Biochemist: The site mixes greasy leucines and methionines with charged lysines and glutamate, spread over helices and loops. How does a binder cover the one kind without paying to strip water from the other? The target is Xenopus apoptosis-associated speck-like protein containing a CARD, and the binder is a nanobody, each numbered sequentially along the chain shown.

Target: MGLQQSKMLPTKTADDLINKLPRSTLRETLVKTLEMLGRGQFNEFKERLSGWDVSPGYERIPMGSLQGADVGKVADLIIDYYKNSYGVKVTLGVLGAIGAKSAANHLEKIKEMSL

Starting nanobody: EVQLQASGGGFVQPGGSLRLSCAASGATSNTLISGWFRQAPGKEREFVSAIFEFLGGYHYYADSVKGRFTISRDNSKNTVYLQMNSLRAEDTATYYCAWGQSRRSGSPFDYWGQGTQVTVSS

In silico complex, binder last:
Amino acid sequence: MGLQQSKMLPTKTADDLINKLPRSTLRETLVKTLEMLGRGQFNEFKERLSGWDVSPGYERIPMGSLQGADVGKVADLIIDYYKNSYGVKVTLGVLGAIGAKSAANHLEKIKEMSL
Amino acid sequence: EVQLQASGGGFVQPGGSLRLSCAASGATSNTLISGWFRQAPGKEREFVSAIFEFLGGYHYYADSVKGRFTISRDNSKNTVYLQMNSLRAEDTATYYCAWGQSRRSGSPFDYWGQGTQVTVSS
């Protein structure tokens, strides 16, 4: 009988936790995830991110903003455009699309953490 | 396997302080989360505080304890602490430590200690 059995509802879900994270904490988590990419994979990540089919109400990050950007700048752009929960979702989607399994698995753990 | 030993509970007057310890032994590598829950008689177990090791060691507190309780970890001893200050009668409960290394459905915590009793009364 764990505390999370059937009694954990939206206020304590992984999305609720992610949305409560300070910007600096989420930024560092994204940076550490993106640092797992080799240079070629990181360039592919930026290309796929700029072309990502985002949900209604969101805008694509222009490739011009991503050109030459390091992992810190890319993390900032993800948070600026997509906020916490959707930013994580988009990042996971792009990592999956480029086949970056280790980075995707690392970040996916954030979705498994609900109280 | 991880084994958890919680200690440091006791009887204390309102306004007093206690420090709980949770020592982990066994296969403790790859810790994702460690924390504390409590359960008063007749009530559901509730979250108190956690360290999210996966998130750079981010400390998180339930609103009812924020500002009064401080969670910390000593990695050399595989021990998590809960410093409880300004204790109130409503803090009376059995306190359980919990530790997570892998995900199971419905809970991030895989291992639980036996609990330590905290009683706050005049």

Structural biologist: All the structures and binding effects here are computed estimates that await experimental confirmation. Each round is compared with the incumbent, the best design so far.

Biochemist: True or false: F54Q, in the binder's CDR2, would favor binding.

Structural biologist: False; it is predicted to disfavor binding strongly. Phe54 lies against the target's His106, Lys109, Ile110 and Met113, whereas the variant has no reliable pose. A polar amide probably suits that largely nonpolar surface poorly.

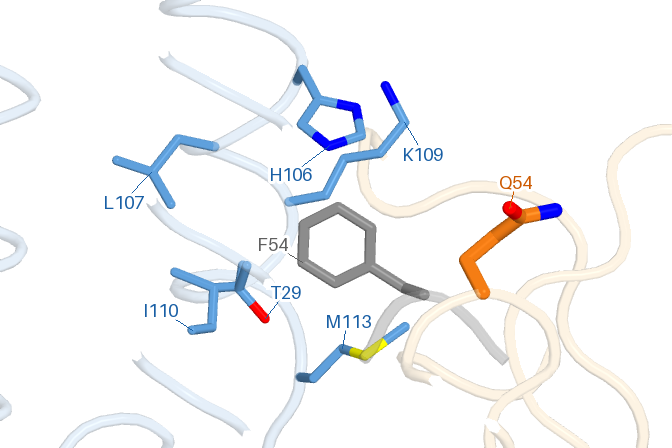
F54Q overlaid on the incumbent's pose near target His106, Lys109, Ile110 and Met113, with the old side chain gray, the new orange and the target blue. Only one of the repeated predictions is pictured each time, with dashes for its possible hydrogen bonds; the text goes by what most predictions agree on, which may be fewer bonds.

Biochemist: Does a variant with Y58K in CDR2 and R103K in CDR3 bind more tightly?

Structural biologist: No, far less tightly, by prediction. Tyr58 covers the target's Leu21, Pro22 and Thr25, and Arg103 meets its Glu112. The variant cannot be placed confidently. Losing the ring may be the larger cost, but the edits aren't separated.

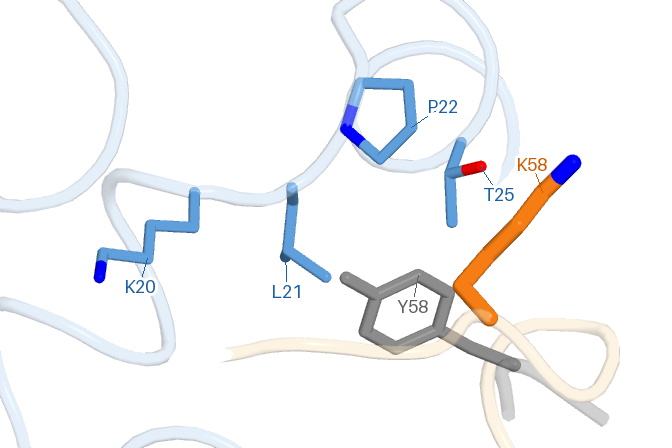
Y58K beside target Lys20, Leu21, Pro22 and Thr25.

Biochemist: With F54I, would the complex be more or less stable?

Structural biologist: About equally stable in the model, so the incumbent stays. The pose shifts, and Ile54 keeps the target's Lys109 and Ile110 while letting go of His106 and Met113. Nonpolar character seems to matter more here than aromaticity.

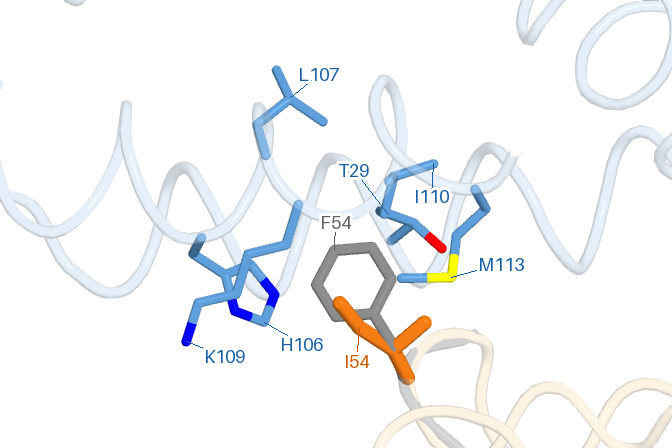
F54I among target His106, Lys109, Ile110 and Met113.

Biochemist: Is L55W, next along CDR2, predicted to bind more strongly?

Structural biologist: No, it appears to bind much more weakly. Leu55 nestles among the target's Leu21, Thr29 and Ile110, and no dependable pose emerges with tryptophan. The indole is probably too large for that space.

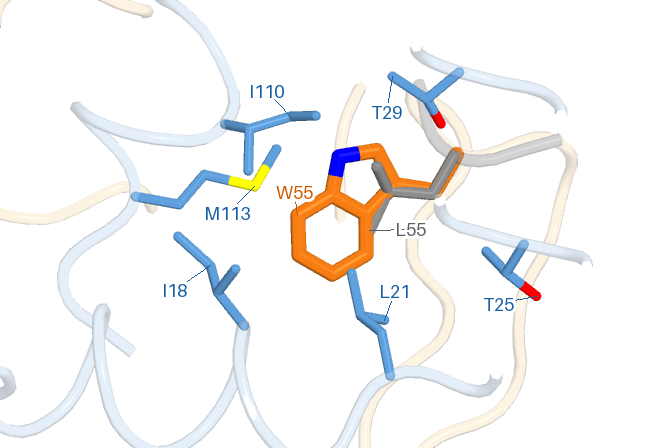
L55W among target Leu21, Thr29 and Ile110.

Biochemist: Would F54K be expected to raise or lower binding?

Structural biologist: Lower it sharply, most likely. No convincing arrangement replaces the ring's contacts. Lysine would bring a charge onto the target's Ile110 and Met113, close to its positive Lys109, which fits the preference for nonpolar side chains here.

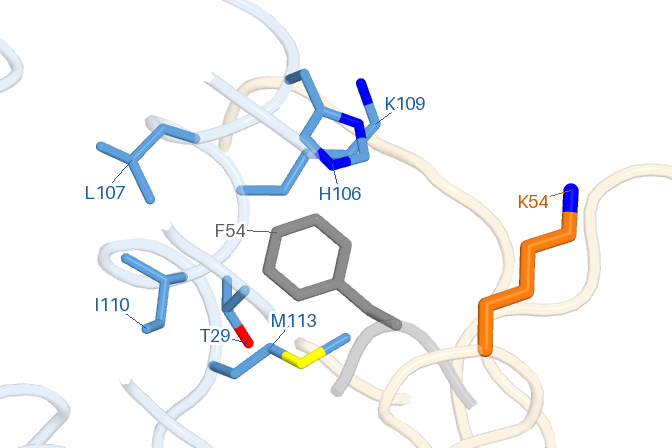
F54K overlaid on the incumbent's pose near target Lys109, Ile110 and Met113.

Biochemist: Is G56L, also in CDR2, predicted to be the better binder?

Structural biologist: No, predicted comparable, and it isn't kept. Gly56 has no consistent contact. Leucine reaches the target's Glu28, but the binder's Tyr60 loses its packing against target Lys20, so the changes may cancel.

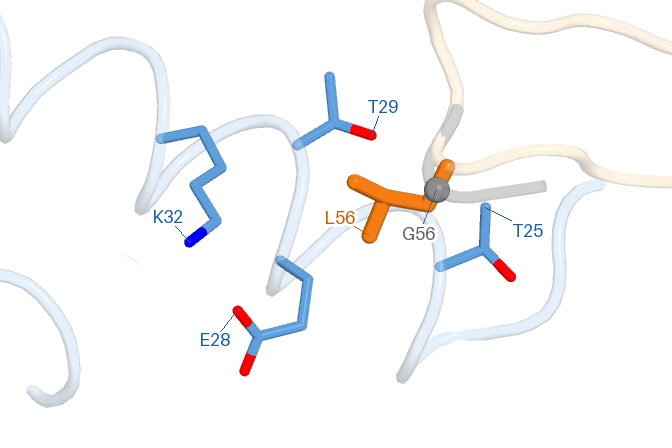
G56L near target Thr25, Glu28 and Thr29.

Biochemist: True or false: F52L with G56R, both in CDR2, would favor binding.

Structural biologist: False; the prediction is strongly unfavorable, with no trustworthy pose. Phe52 spans the target's Leu17 and Leu115, which leucine may be too short to do. The new arginine at the previously uninvolved position 56 could also be responsible.

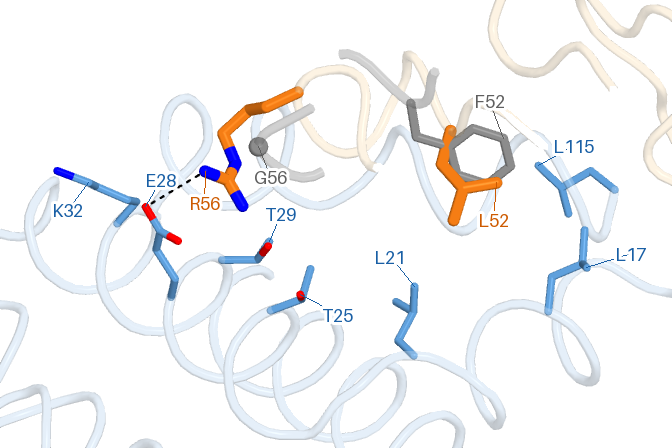
F52L and G56R with target Leu17, Glu28, Lys32 and Leu115.

Biochemist: Does F52Y with S107N, in CDR3, bind more tightly?

Structural biologist: No, less tightly in the model, and its placement is uncertain. Tyrosine would add a hydroxyl where Phe52 meets the two target leucines, perhaps without a hydrogen-bond partner. Ser107 has no steady contact, though its edit can't be excluded.

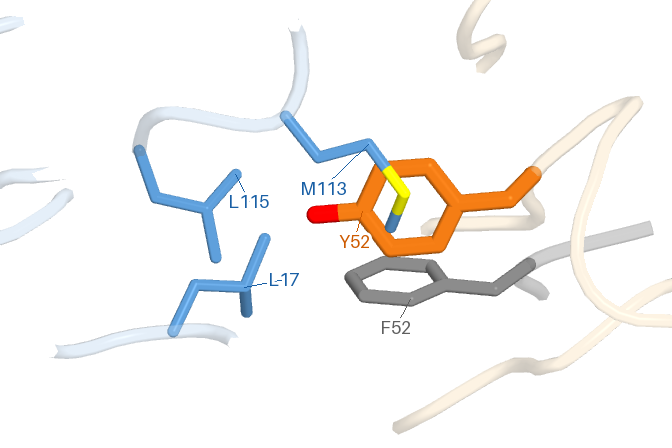
F52Y near target Leu17, Met113 and Leu115.

Biochemist: With P108H in CDR3, would the complex be more or less stable?

Structural biologist: Less stable, by prediction. Pro108 rests on the target's Ser114, while the histidine variant finds no settled pose. Its ring may fit awkwardly against that loop.

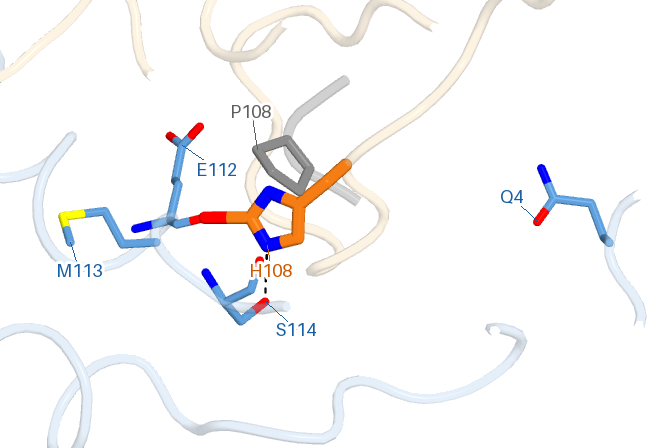
P108H beside target Glu112, Met113 and Ser114.

Biochemist: Is I33R in CDR1, together with R103Y, predicted to bind more strongly?

Structural biologist: No, it appears weaker, without a reliable pose. Ile33 just grazes the target's Met113 and Leu115, unpromising neighbors for a charge. Arg103 also gives up its positive charge beside target Glu112. Either could hurt.

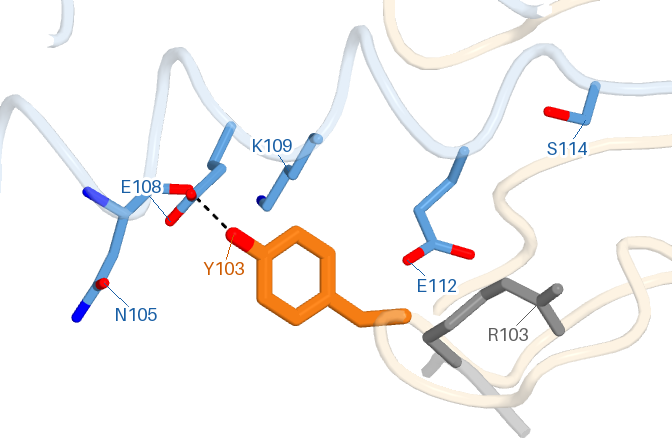
R103Y near target Lys109 and Glu112.

Biochemist: Would Y58W be expected to raise or lower binding?

Structural biologist: Raise it, most likely, and this becomes the incumbent. The pose shifts, with Trp58 keeping the target's Leu21 and Pro22 and trading Thr25 for Lys20. The broader ring plausibly covers more of this patch, including the lysine's hydrocarbon stem.

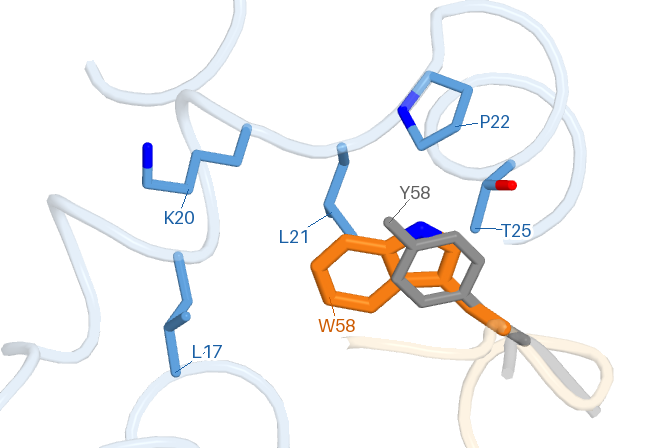
Y58W against target Lys20, Leu21, Pro22 and Thr25.

Biochemist: Is G100I with P108R, both in CDR3, predicted to be the better binder?

Structural biologist: Yes, predicted better, and both edits join Trp58 in the incumbent. Pro108 by now only brushes the target's Glu112 and Ser114. Arg108 hydrogen-bonds to the backbone of both and makes a further bond to Ser114. Position 100 has no steady contact before or after.

The pose moves too. The binder's Ile33, Phe52 and Tyr60 gain target Met113, Leu17 and Lys12, respectively, while its Phe109 leaves target Leu115. Arginine's bonds are an appealing explanation, but Ile100 might help by shaping the loop.

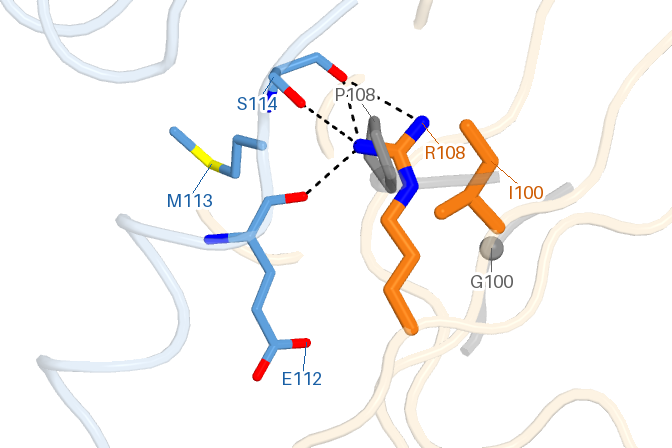
P108R and G100I with target Glu112, Met113 and Ser114, the old binder overlaid on the new pose.

Biochemist: True or false: Y111K, in CDR3, would favor binding.

Structural biologist: False; it is predicted to disfavor binding heavily, leaving no credible pose. Tyr111 has no lasting contact with the target, so contacts don't explain this. It may support the binder's own loop.

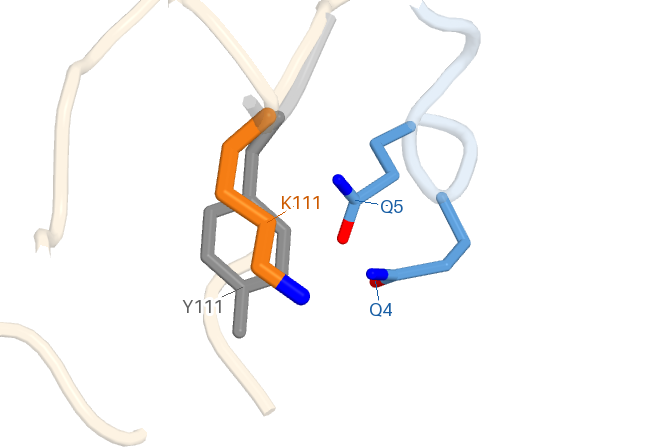
Y111K overlaid on the incumbent's pose near target Gln4 and Gln5.

Biochemist: Does L32P in CDR1, with R108S, bind more tightly?

Structural biologist: No, far less tightly, by prediction, and the docking is unresolved. Leu32 leans on the target's Lys109 and Glu112, and proline could distort CDR1. Serine is probably too short to reproduce Arg108's hydrogen bonds. The costs can't be apportioned.

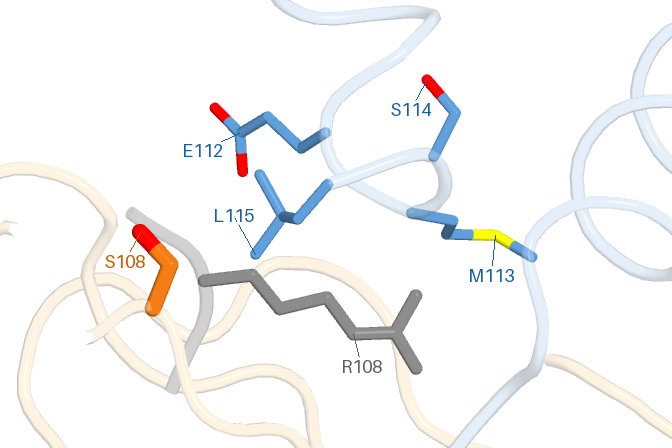
R108S beside target Glu112, Met113 and Ser114.

Biochemist: With L55Y and W58F, would the complex be more or less stable?

Structural biologist: Much less stable in the model, with no well-defined pose. Leu55 now touches the target's Leu21, Thr29, Ile110 and Met113, and tyrosine may crowd them, as tryptophan seemed to. Phenylalanine also offers less surface than Trp58 to target Lys20, Leu21 and Pro22. Both may contribute.

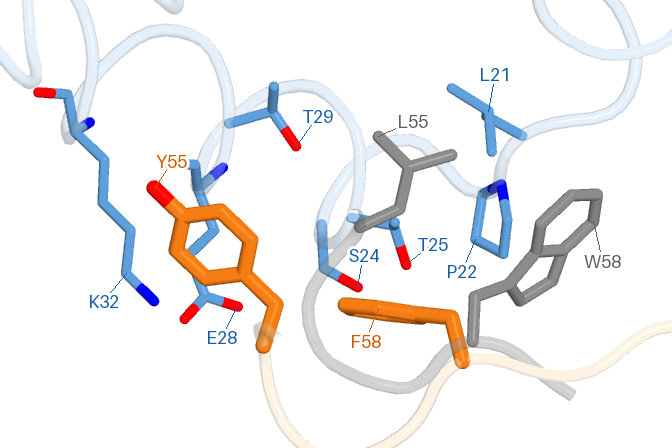
L55Y and W58F overlaid on the incumbent's pose near target Leu21, Pro22, Thr25 and Thr29.

Biochemist: Is I33M predicted to bind more strongly?

Structural biologist: Yes, it appears stronger, and it enters the incumbent. Ile33 contacts the target's Met113 and Leu115. Met33 retains only Leu115, while the binder's Ser102 gains target Lys109. Perhaps the flexible, unbranched chain lets the loops settle better, though the contacts alone don't make the gain obvious.

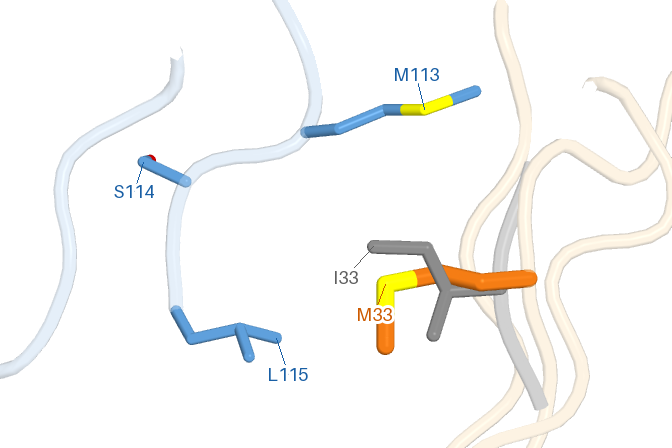
I33M near target Met113, Ser114 and Leu115.

Biochemist: Would F52L with S107G be expected to raise or lower binding?

Structural biologist: Lower it greatly, most likely. Phe52 touches the target's Leu17, Met113 and Leu115, and leucine loses Leu115. Gly107 makes a backbone hydrogen bond to target Glu112, which serine only skimmed, and the binder's Met33 regains target Met113, evidently without compensating. Both pairs containing F52L fare badly, which casts suspicion on it without isolating it.

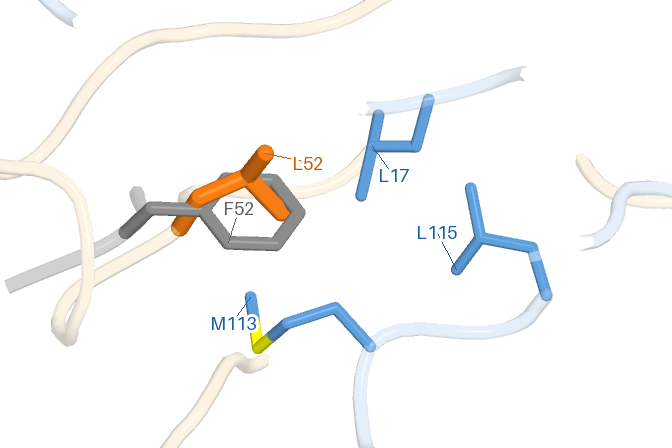
F52L with target Leu17, Met113 and Leu115.

Biochemist: Which design comes out best overall?

Structural biologist: The one carrying I33M, Y58W, G100I and P108R. It is predicted to bind far better than the starting nanobody, with a confidently modelled interface.

Final nanobody: EVQLQASGGGFVQPGGSLRLSCAASGATSNTLMSGWFRQAPGKEREFVSAIFEFLGGWHYYADSVKGRFTISRDNSKNTVYLQMNSLRAEDTATYYCAWIQSRRSGSRFDYWGQGTQVTVSS

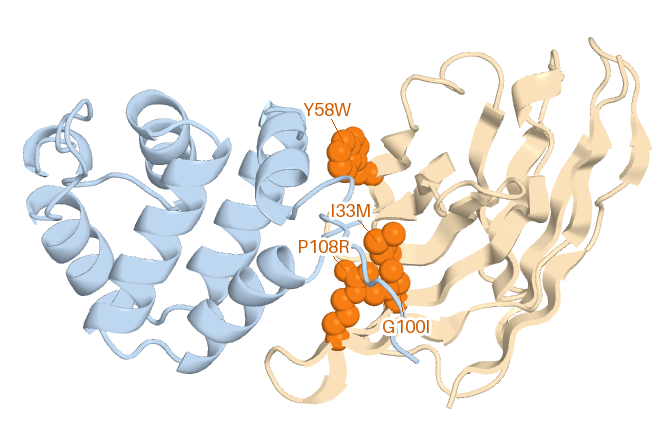
The final complex, with the target pale blue, the binder pale orange and the side chains that differ from the start as orange spheres.

Biochemist: So what does this target want from a binder?

Structural biologist: The predictions favor a nonpolar core fitted for size. In CDR2, that means phenylalanine at 52, phenylalanine or isoleucine at 54, leucine at 55 and tryptophan at 58, covering the target's Leu17, Leu21, Pro22, Ile110 and Met113. The binder's Met33, Phe47, Phe52 and Tyr60 gather around target Leu115, while its Leu32 lies against target Lys109, Glu112 and Met113.

Polar contacts come from CDR3. Ser102 and the Gly106 backbone hydrogen-bond to target Glu112, and Arg108, favored in company with Ile100, bonds to the target backbone at Glu112 and Ser114.

The predictions argue against glutamine or lysine at binder position 54, large rings at 55, histidine at 108 and lysine in place of Tyr111. On the weaker evidence of paired edits, they also discourage changing Phe52, putting proline at 32 or placing a charge at 33 or 58.